# Tuning a nanobody against a peptidase M60 domain-containing protein

The target, a peptidase M60 domain-containing protein or possibly one domain of it: MNGLILHEVGHAYQAEFGVLHRNITVPADYYLWKLFIEGVAMVFEQETVGKTDYYHQDKNGWKTWCEENLHFIATSFEADRHIMTKESQRYFGDLVHFDGYPDTGYYLGTRFVRFLMNTSGFDEIIHFDVETVNTYFQKYLSE

The starting nanobody (VHH): EVQLVESGGGLVQAGGSLRLSCVASGITFGNGLMAWYRQPPGNERDWVATIFRDLTFYADSVKGRFTVSRDNAKNTLYLQMNSLEPEDTATYYCWDFNRRIWGQGTLVTVSS

Folding the sequences together gives this model.
Amino acid sequence: MNGLILHEVGHAYQAEFGVLHRNITVPADYYLWKLFIEGVAMVFEQETVGKTDYYHQDKNGWKTWCEENLHFIATSFEADRHIMTKESQRYFGDLVHFDGYPDTGYYLGTRFVRFLMNTSGFDEIIHFDVETVNTYFQKYLSE
Amino acid sequence: EVQLVESGGGLVQAGGSLRLSCVASGITFGNGLMAWYRQPPGNERDWVATIFRDLTFYADSVKGRFTVSRDNAKNTLYLQMNSLEPEDTATYYCWDFNRRIWGQGTLVTVSS
């Protein structure tokens, strides 16, 4: 099974049973929302294959590196989302790199959505608005 | 109160076929995501197949041999298993993603 296909099904699931598209005009909130929806799609992939450490992006030690550097990725993302642009962002896509690794936003998003699942069901989480997401993201960063 | 109950497991020779059923009570499946998993003896639970709306997805190990389907009128999820191999021996579980509930499982044994 191609993980990219499962990822897009996850977005479709959120669109059908929750909310995928929101009109977000503040750029910092836009990138936080992107982190969240990509994390939801990743958790959907993991739940579908039955492995909570499954990442279709995992090549050349990517998963191990992201796991060991999770705090660094998270705090860098929080700072960056207030100043980064479509051209300068380094978290989403295989043409950009955070410290030499692509797609680190997908790893961070996954771990953040798993944090949300400690206190909320998946069907509840996919209805969150960006304000709720930000409230929880600040809690996640302070742990 | 919501329950999923699998049936249709049993002993079959390699090359044979079985059809598993998963019947829900207390809910309707609708277009929601349902899946089949299996747990080989002494091993972790592995994903087998998923149905979401009219889309189906399969693990590589079963692609072309297994077919997942559902009948919303009967509130039943099916797994048609053809060309069975000894490696398909496992307890098969039905899973409802939205509600995060598992069935009790049905044992499939494939003899060589």

The site was mostly helical. It took in target N2, I5, L6, V9, A12, Y13, E16 and F17 near the start of the chain, plus F44, T48, F122 and D123 further along and the loop residues M1 and K51. Numbering is sequential along each chain, not by an antibody scheme.

Every structure and outcome here was computed, not measured. Each mutant was built on the current lead and compared with it. The first lead was the starting nanobody, which had no reliably modelled position on the target.

Mutant 1. W95K+F97Y, both in CDR3, came out behind in the prediction. The pair swapped a large aromatic for a positive charge and added a hydroxyl to a nearby ring. Neither design docked convincingly, so no contacts could explain the result.

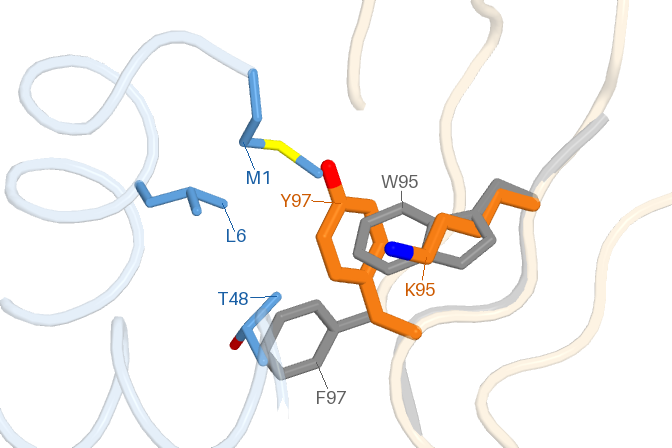
W95K+F97Y near target M1, L6 and T48, with the old binder laid onto the new pose and old side chains in gray, new ones in orange and target residues in blue. The close-ups each come from a single predicted structure, whose polar contacts are dashed; the text counts only contacts that most of the models share.

Mutant 2. F97G+N98Y was disfavored by the calculation. In effect, it moved an aromatic ring one step along CDR3 and left a flexible glycine behind. The pose stayed uncertain, and the effects of the two substitutions could not be separated.

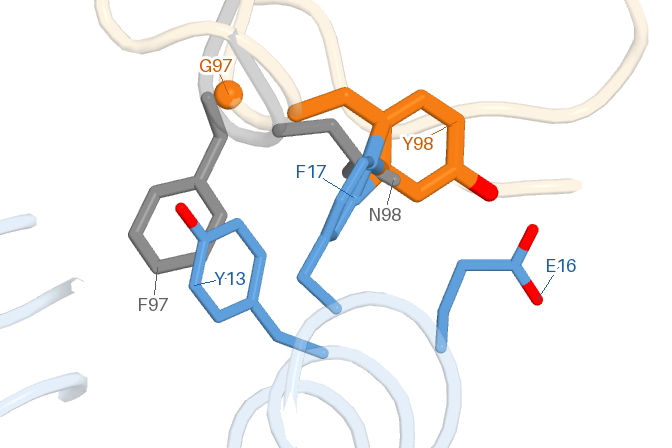
F97G+N98Y near target Y13, E16 and F17, with the old binder laid onto the new pose.

Mutant 3. With T50H in CDR2, predicted affinity fell. Histidine is bulkier than threonine and lacks its branch next to the backbone, but without a dependable pose the cause remained open.

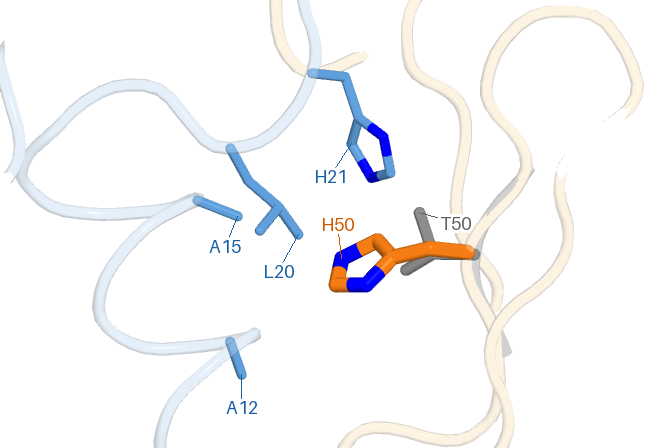
T50H near target A12, A15, L20 and H21, with the old binder laid onto the new pose.

Mutant 4. F97Y on its own also came out behind in the prediction. One added hydroxyl was enough to do worse, without the W95K of mutant 1, although the docking was still too uncertain to show why.

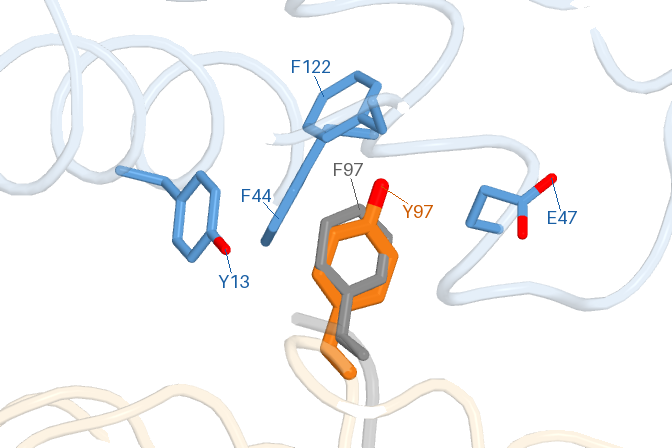
F97Y with target Y13, F44, E47 and F122.

Mutant 5. The calculation disfavored F52P in CDR2. Proline removes the aromatic group and restricts the backbone. Either could have mattered, as this mutant also lacked a settled position.

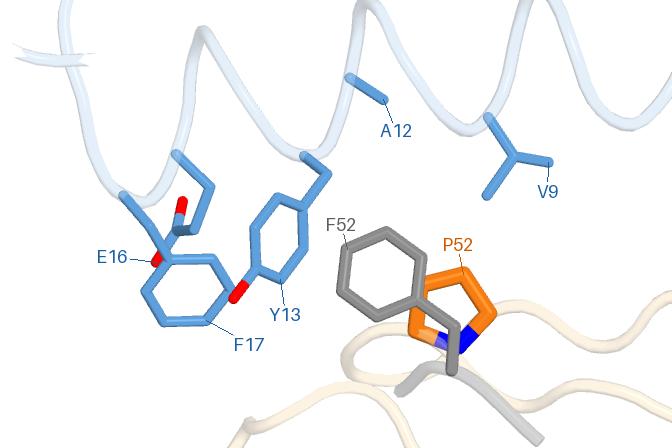
F52P with target V9, A12, Y13, E16 and F17.

Mutant 6. Predicted affinity fell with F97E, which replaced a hydrophobic CDR3 ring with a negative charge. Again there was no trustworthy interface to interpret, and the starting nanobody remained the lead.

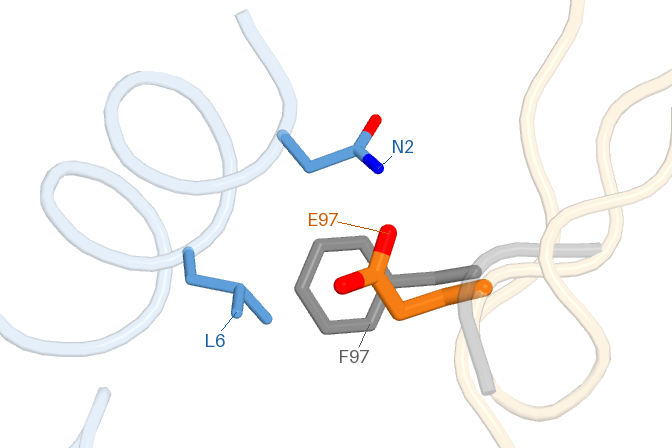
F97E near target N2 and L6, with the old binder laid onto the new pose.

Mutant 7. R53K in CDR2 came out ahead in the prediction and became the current lead. The nanobody now had a credible pose, in which K53 lay against target E16 and formed a salt bridge with it. A positive side chain suits that acidic neighbor, but arginine is positive too, so charge alone did not explain the gain. Lysine's slimmer tip may have fitted more easily.

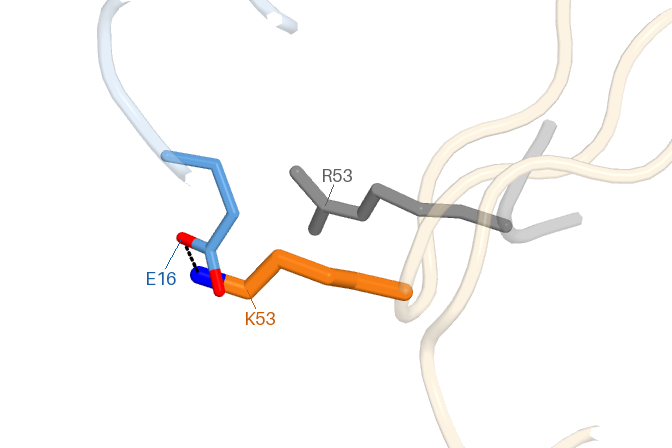
R53K with target E16.

Mutant 8. F97I sent predicted affinity sharply down. In the current lead, binder F97 nestled against the target's aromatic Y13, F44 and F122, and with isoleucine the reliable pose was lost. Hydrophobicity alone was evidently not enough, and this cluster seemed to prefer a flat, nonpolar ring. That would also fit the earlier setbacks with tyrosine, glutamate and glycine here.

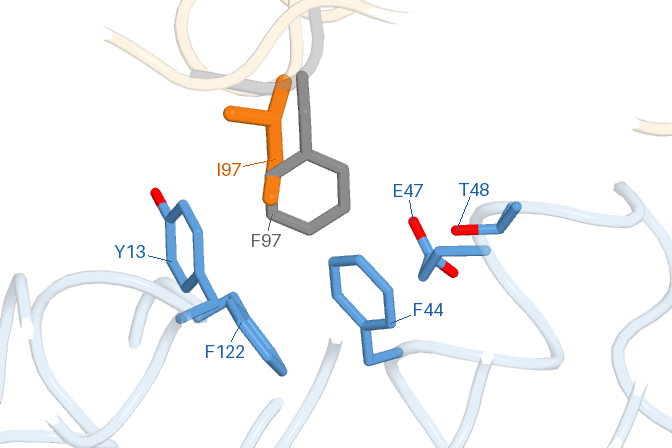
F97I laid onto the earlier design's pose, with target Y13, F44, E47, T48 and F122.

Mutant 9. F52I was strongly favored by the calculation and took over as the lead, keeping K53. Both the old ring and the new isoleucine packed against target A12, Y13, E16 and F17, so a change of partners was not the reason. A compact, branched hydrophobe may have matched this stretch of helix better. Being smaller was not sufficient, since proline had fared poorly here in the starting design.

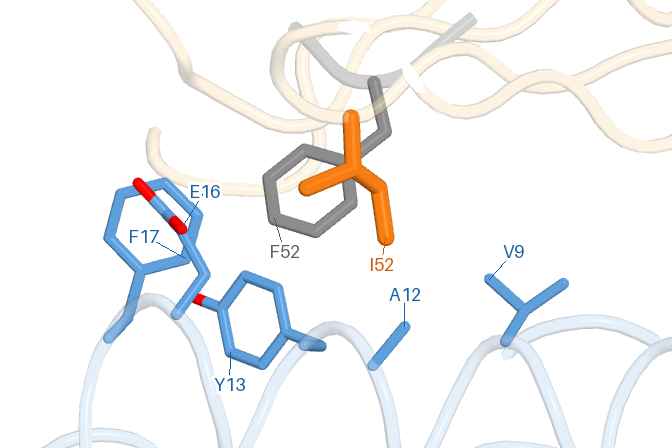
F52I with target V9, A12, Y13, E16 and F17.

Mutant 10. L33F+Y58F came out far behind in the prediction. In the lead, L33 in CDR1 rested on target Y13 and F44, while Y58 in CDR2 only grazed target I5. The mutant no longer docked reliably. Crowding at position 33 was a plausible cause, but the loss of the Y58 hydroxyl could not be ruled out.

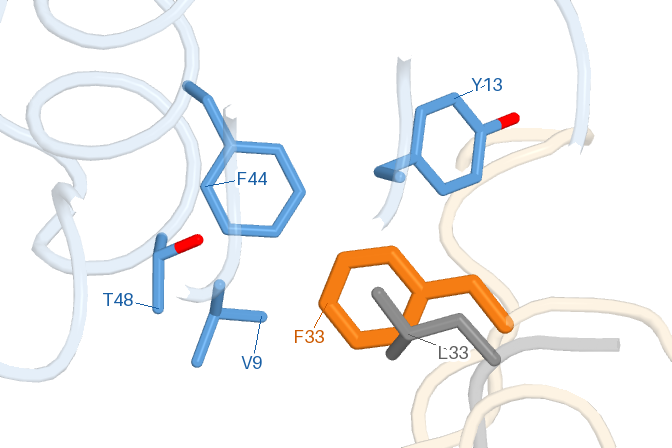
The L33F substitution with target V9, Y13, F44 and T48.

Mutant 11. Predicted affinity dropped steeply with L33Y. The tyrosine still met target Y13 and F44, and binder R100 gained a salt bridge to target E47, but binder I52 lost its packing on target A12. Together with mutant 10, this suggested that a ring at 33 was too bulky and disturbed the neighboring fit. The lead kept its leucine.

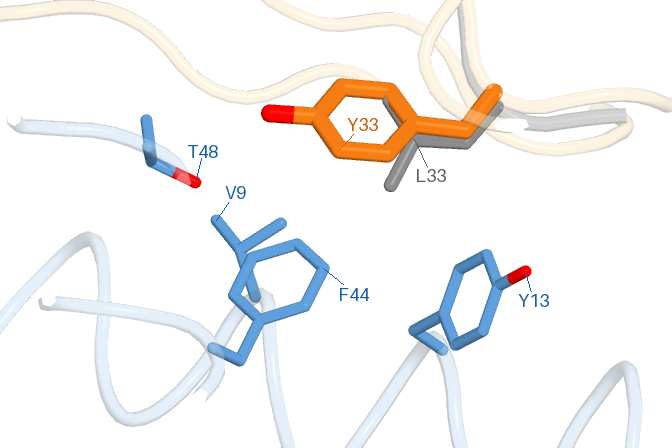
L33Y with target V9, Y13, F44 and T48.

Mutant 12. The calculation heavily disfavored I52N. Isoleucine had covered target A12, Y13, E16 and F17, whereas asparagine left the nanobody without a convincing pose. The two side chains are broadly similar in size, so the likely problem was placing a polar amide on a largely nonpolar patch.

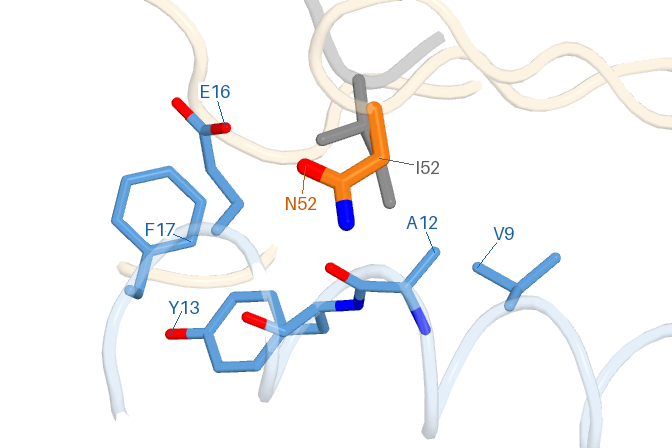
I52N with target V9, A12, Y13, E16 and F17.

Mutant 13. With G32D+L55M, predicted affinity rose, and both substitutions joined the lead. In CDR2, L55 had only brushed target A12, while the longer, more flexible methionine packed against it. In CDR1, position 32 skimmed target F17 both before and after. Elsewhere, binder D60 gained contact with target M1, and binder N98 lost a hydrogen bond to target Y13. The closer packing on A12 may have helped, but neither substitution was tested alone.

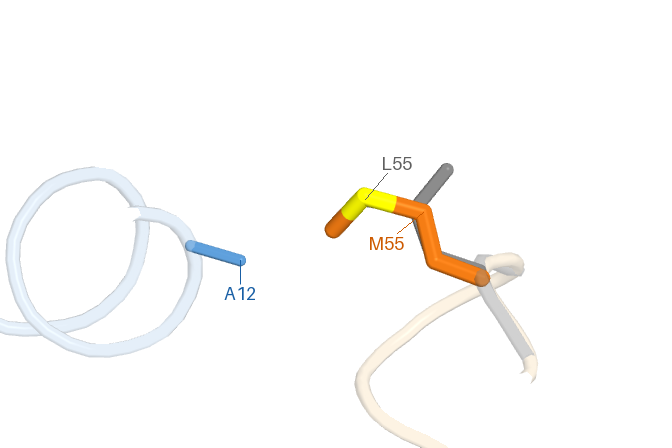
The L55M substitution with target A12.

Mutant 14. N31L+D32G in CDR1 came out behind in the prediction. Binder N31 had formed a hydrogen bond to target E16, which leucine's side chain cannot do, and L31 found no lasting contact. The restored glycine remained at the fringe of target F17. Binder N98 recovered its hydrogen bond to target Y13, but binder R100 lost a salt bridge to target D123. The missing polar links may have outweighed the recovered one, though the cost could not be assigned to either substitution.

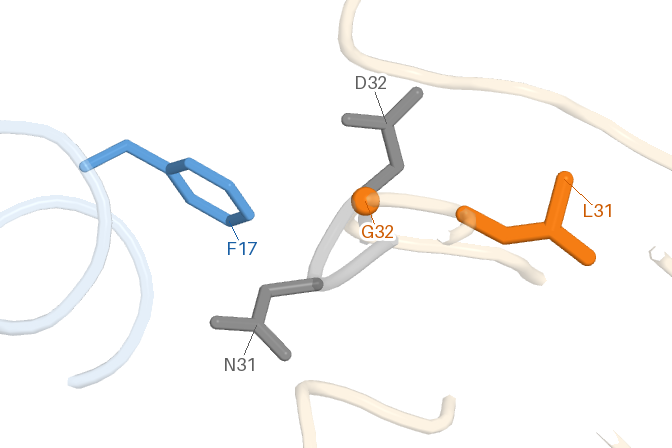
N31L+D32G near target F17, with the old binder laid onto the new pose.

Mutant 15. The reversion I52F caused a large fall in predicted affinity. Phenylalanine reached the same target A12, Y13, E16 and F17, but binder M55 no longer packed on A12. Binder K53 regained a salt bridge to target E16 that the current lead lacked, which was not enough to compensate. As in mutant 9, isoleucine appeared to be the better shape for this spot.

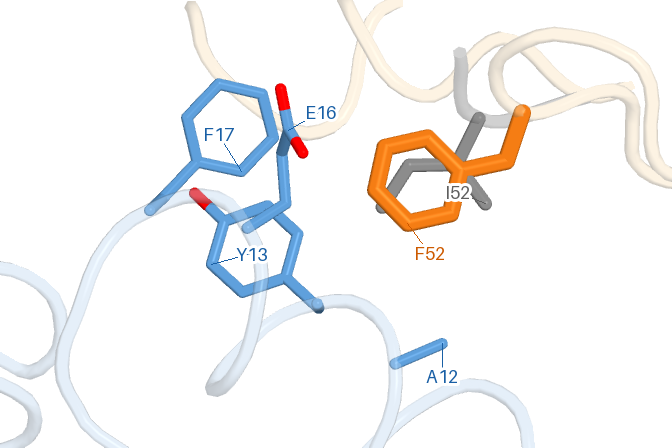
I52F with target A12, Y13, E16 and F17.

Mutant 16. N98L in CDR3 left predicted affinity essentially unchanged, and the lead kept N98. Asparagine had packed on target Y13 and F17, while leucine only lightly touched target Y13 and D123. Binder F57 shifted from target I5 to A12, binder R100 traded its salt bridge from target D123 to E47, and binder Y37 lost its packing on target T48. These gains and losses apparently evened out.

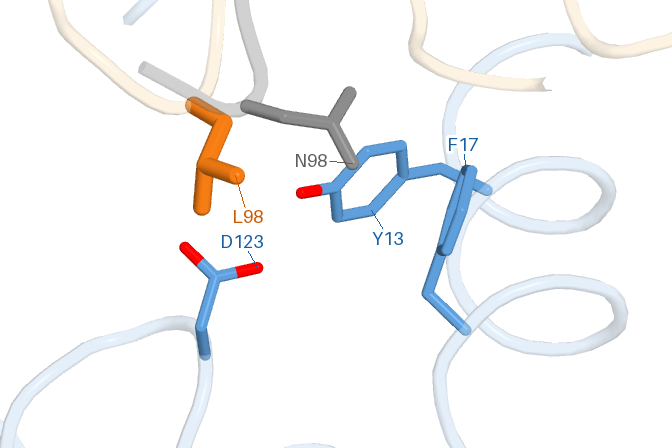
N98L with target Y13, F17 and D123.

The best design overall was mutant 13, carrying G32D+F52I+R53K+L55M. It came out far ahead of the start in the prediction and had a confidently modelled interface.

Its sequence: EVQLVESGGGLVQAGGSLRLSCVASGITFGNDLMAWYRQPPGNERDWVATIIKDMTFYADSVKGRFTVSRDNAKNTLYLQMNSLEPEDTATYYCWDFNRRIWGQGTLVTVSS

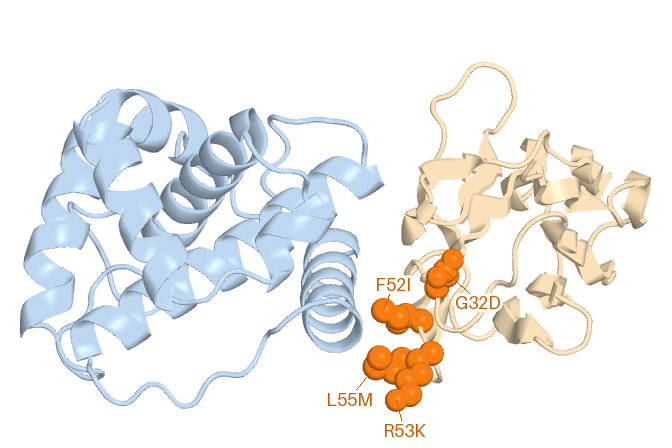
The final complex, with the target in pale blue, the binder in pale orange and the side chains that differ from the start as orange spheres.

For this target, the predictions favor a shape-matched hydrophobic core around its Y13. On the binder, that means phenylalanine at 97 against target Y13, F44 and F122, leucine at 33 against target Y13 and F44, and isoleucine at 52 over target A12, Y13, E16 and F17. Methionine at 55, on target A12, was favored together with D32.

At the polar edge, the predictions favor lysine over arginine at binder 53, beside target E16, and support keeping N31 as a hydrogen-bond donor to the same glutamate. Position 98 accepted asparagine or leucine. Other modelled contacts were never tested by substitution: binder R100 paired with target D123, binder F57 packed on target I5 and V9, and the framework's Y37, E44, W47 and D60 met target T48, K51 and the N-terminal residues.

The calculations argue against aromatic rings at binder 33 or 52, proline or a polar amide at 52, and every replacement tried for F97. In these models, an extra salt bridge did not make up for disturbed packing in the core.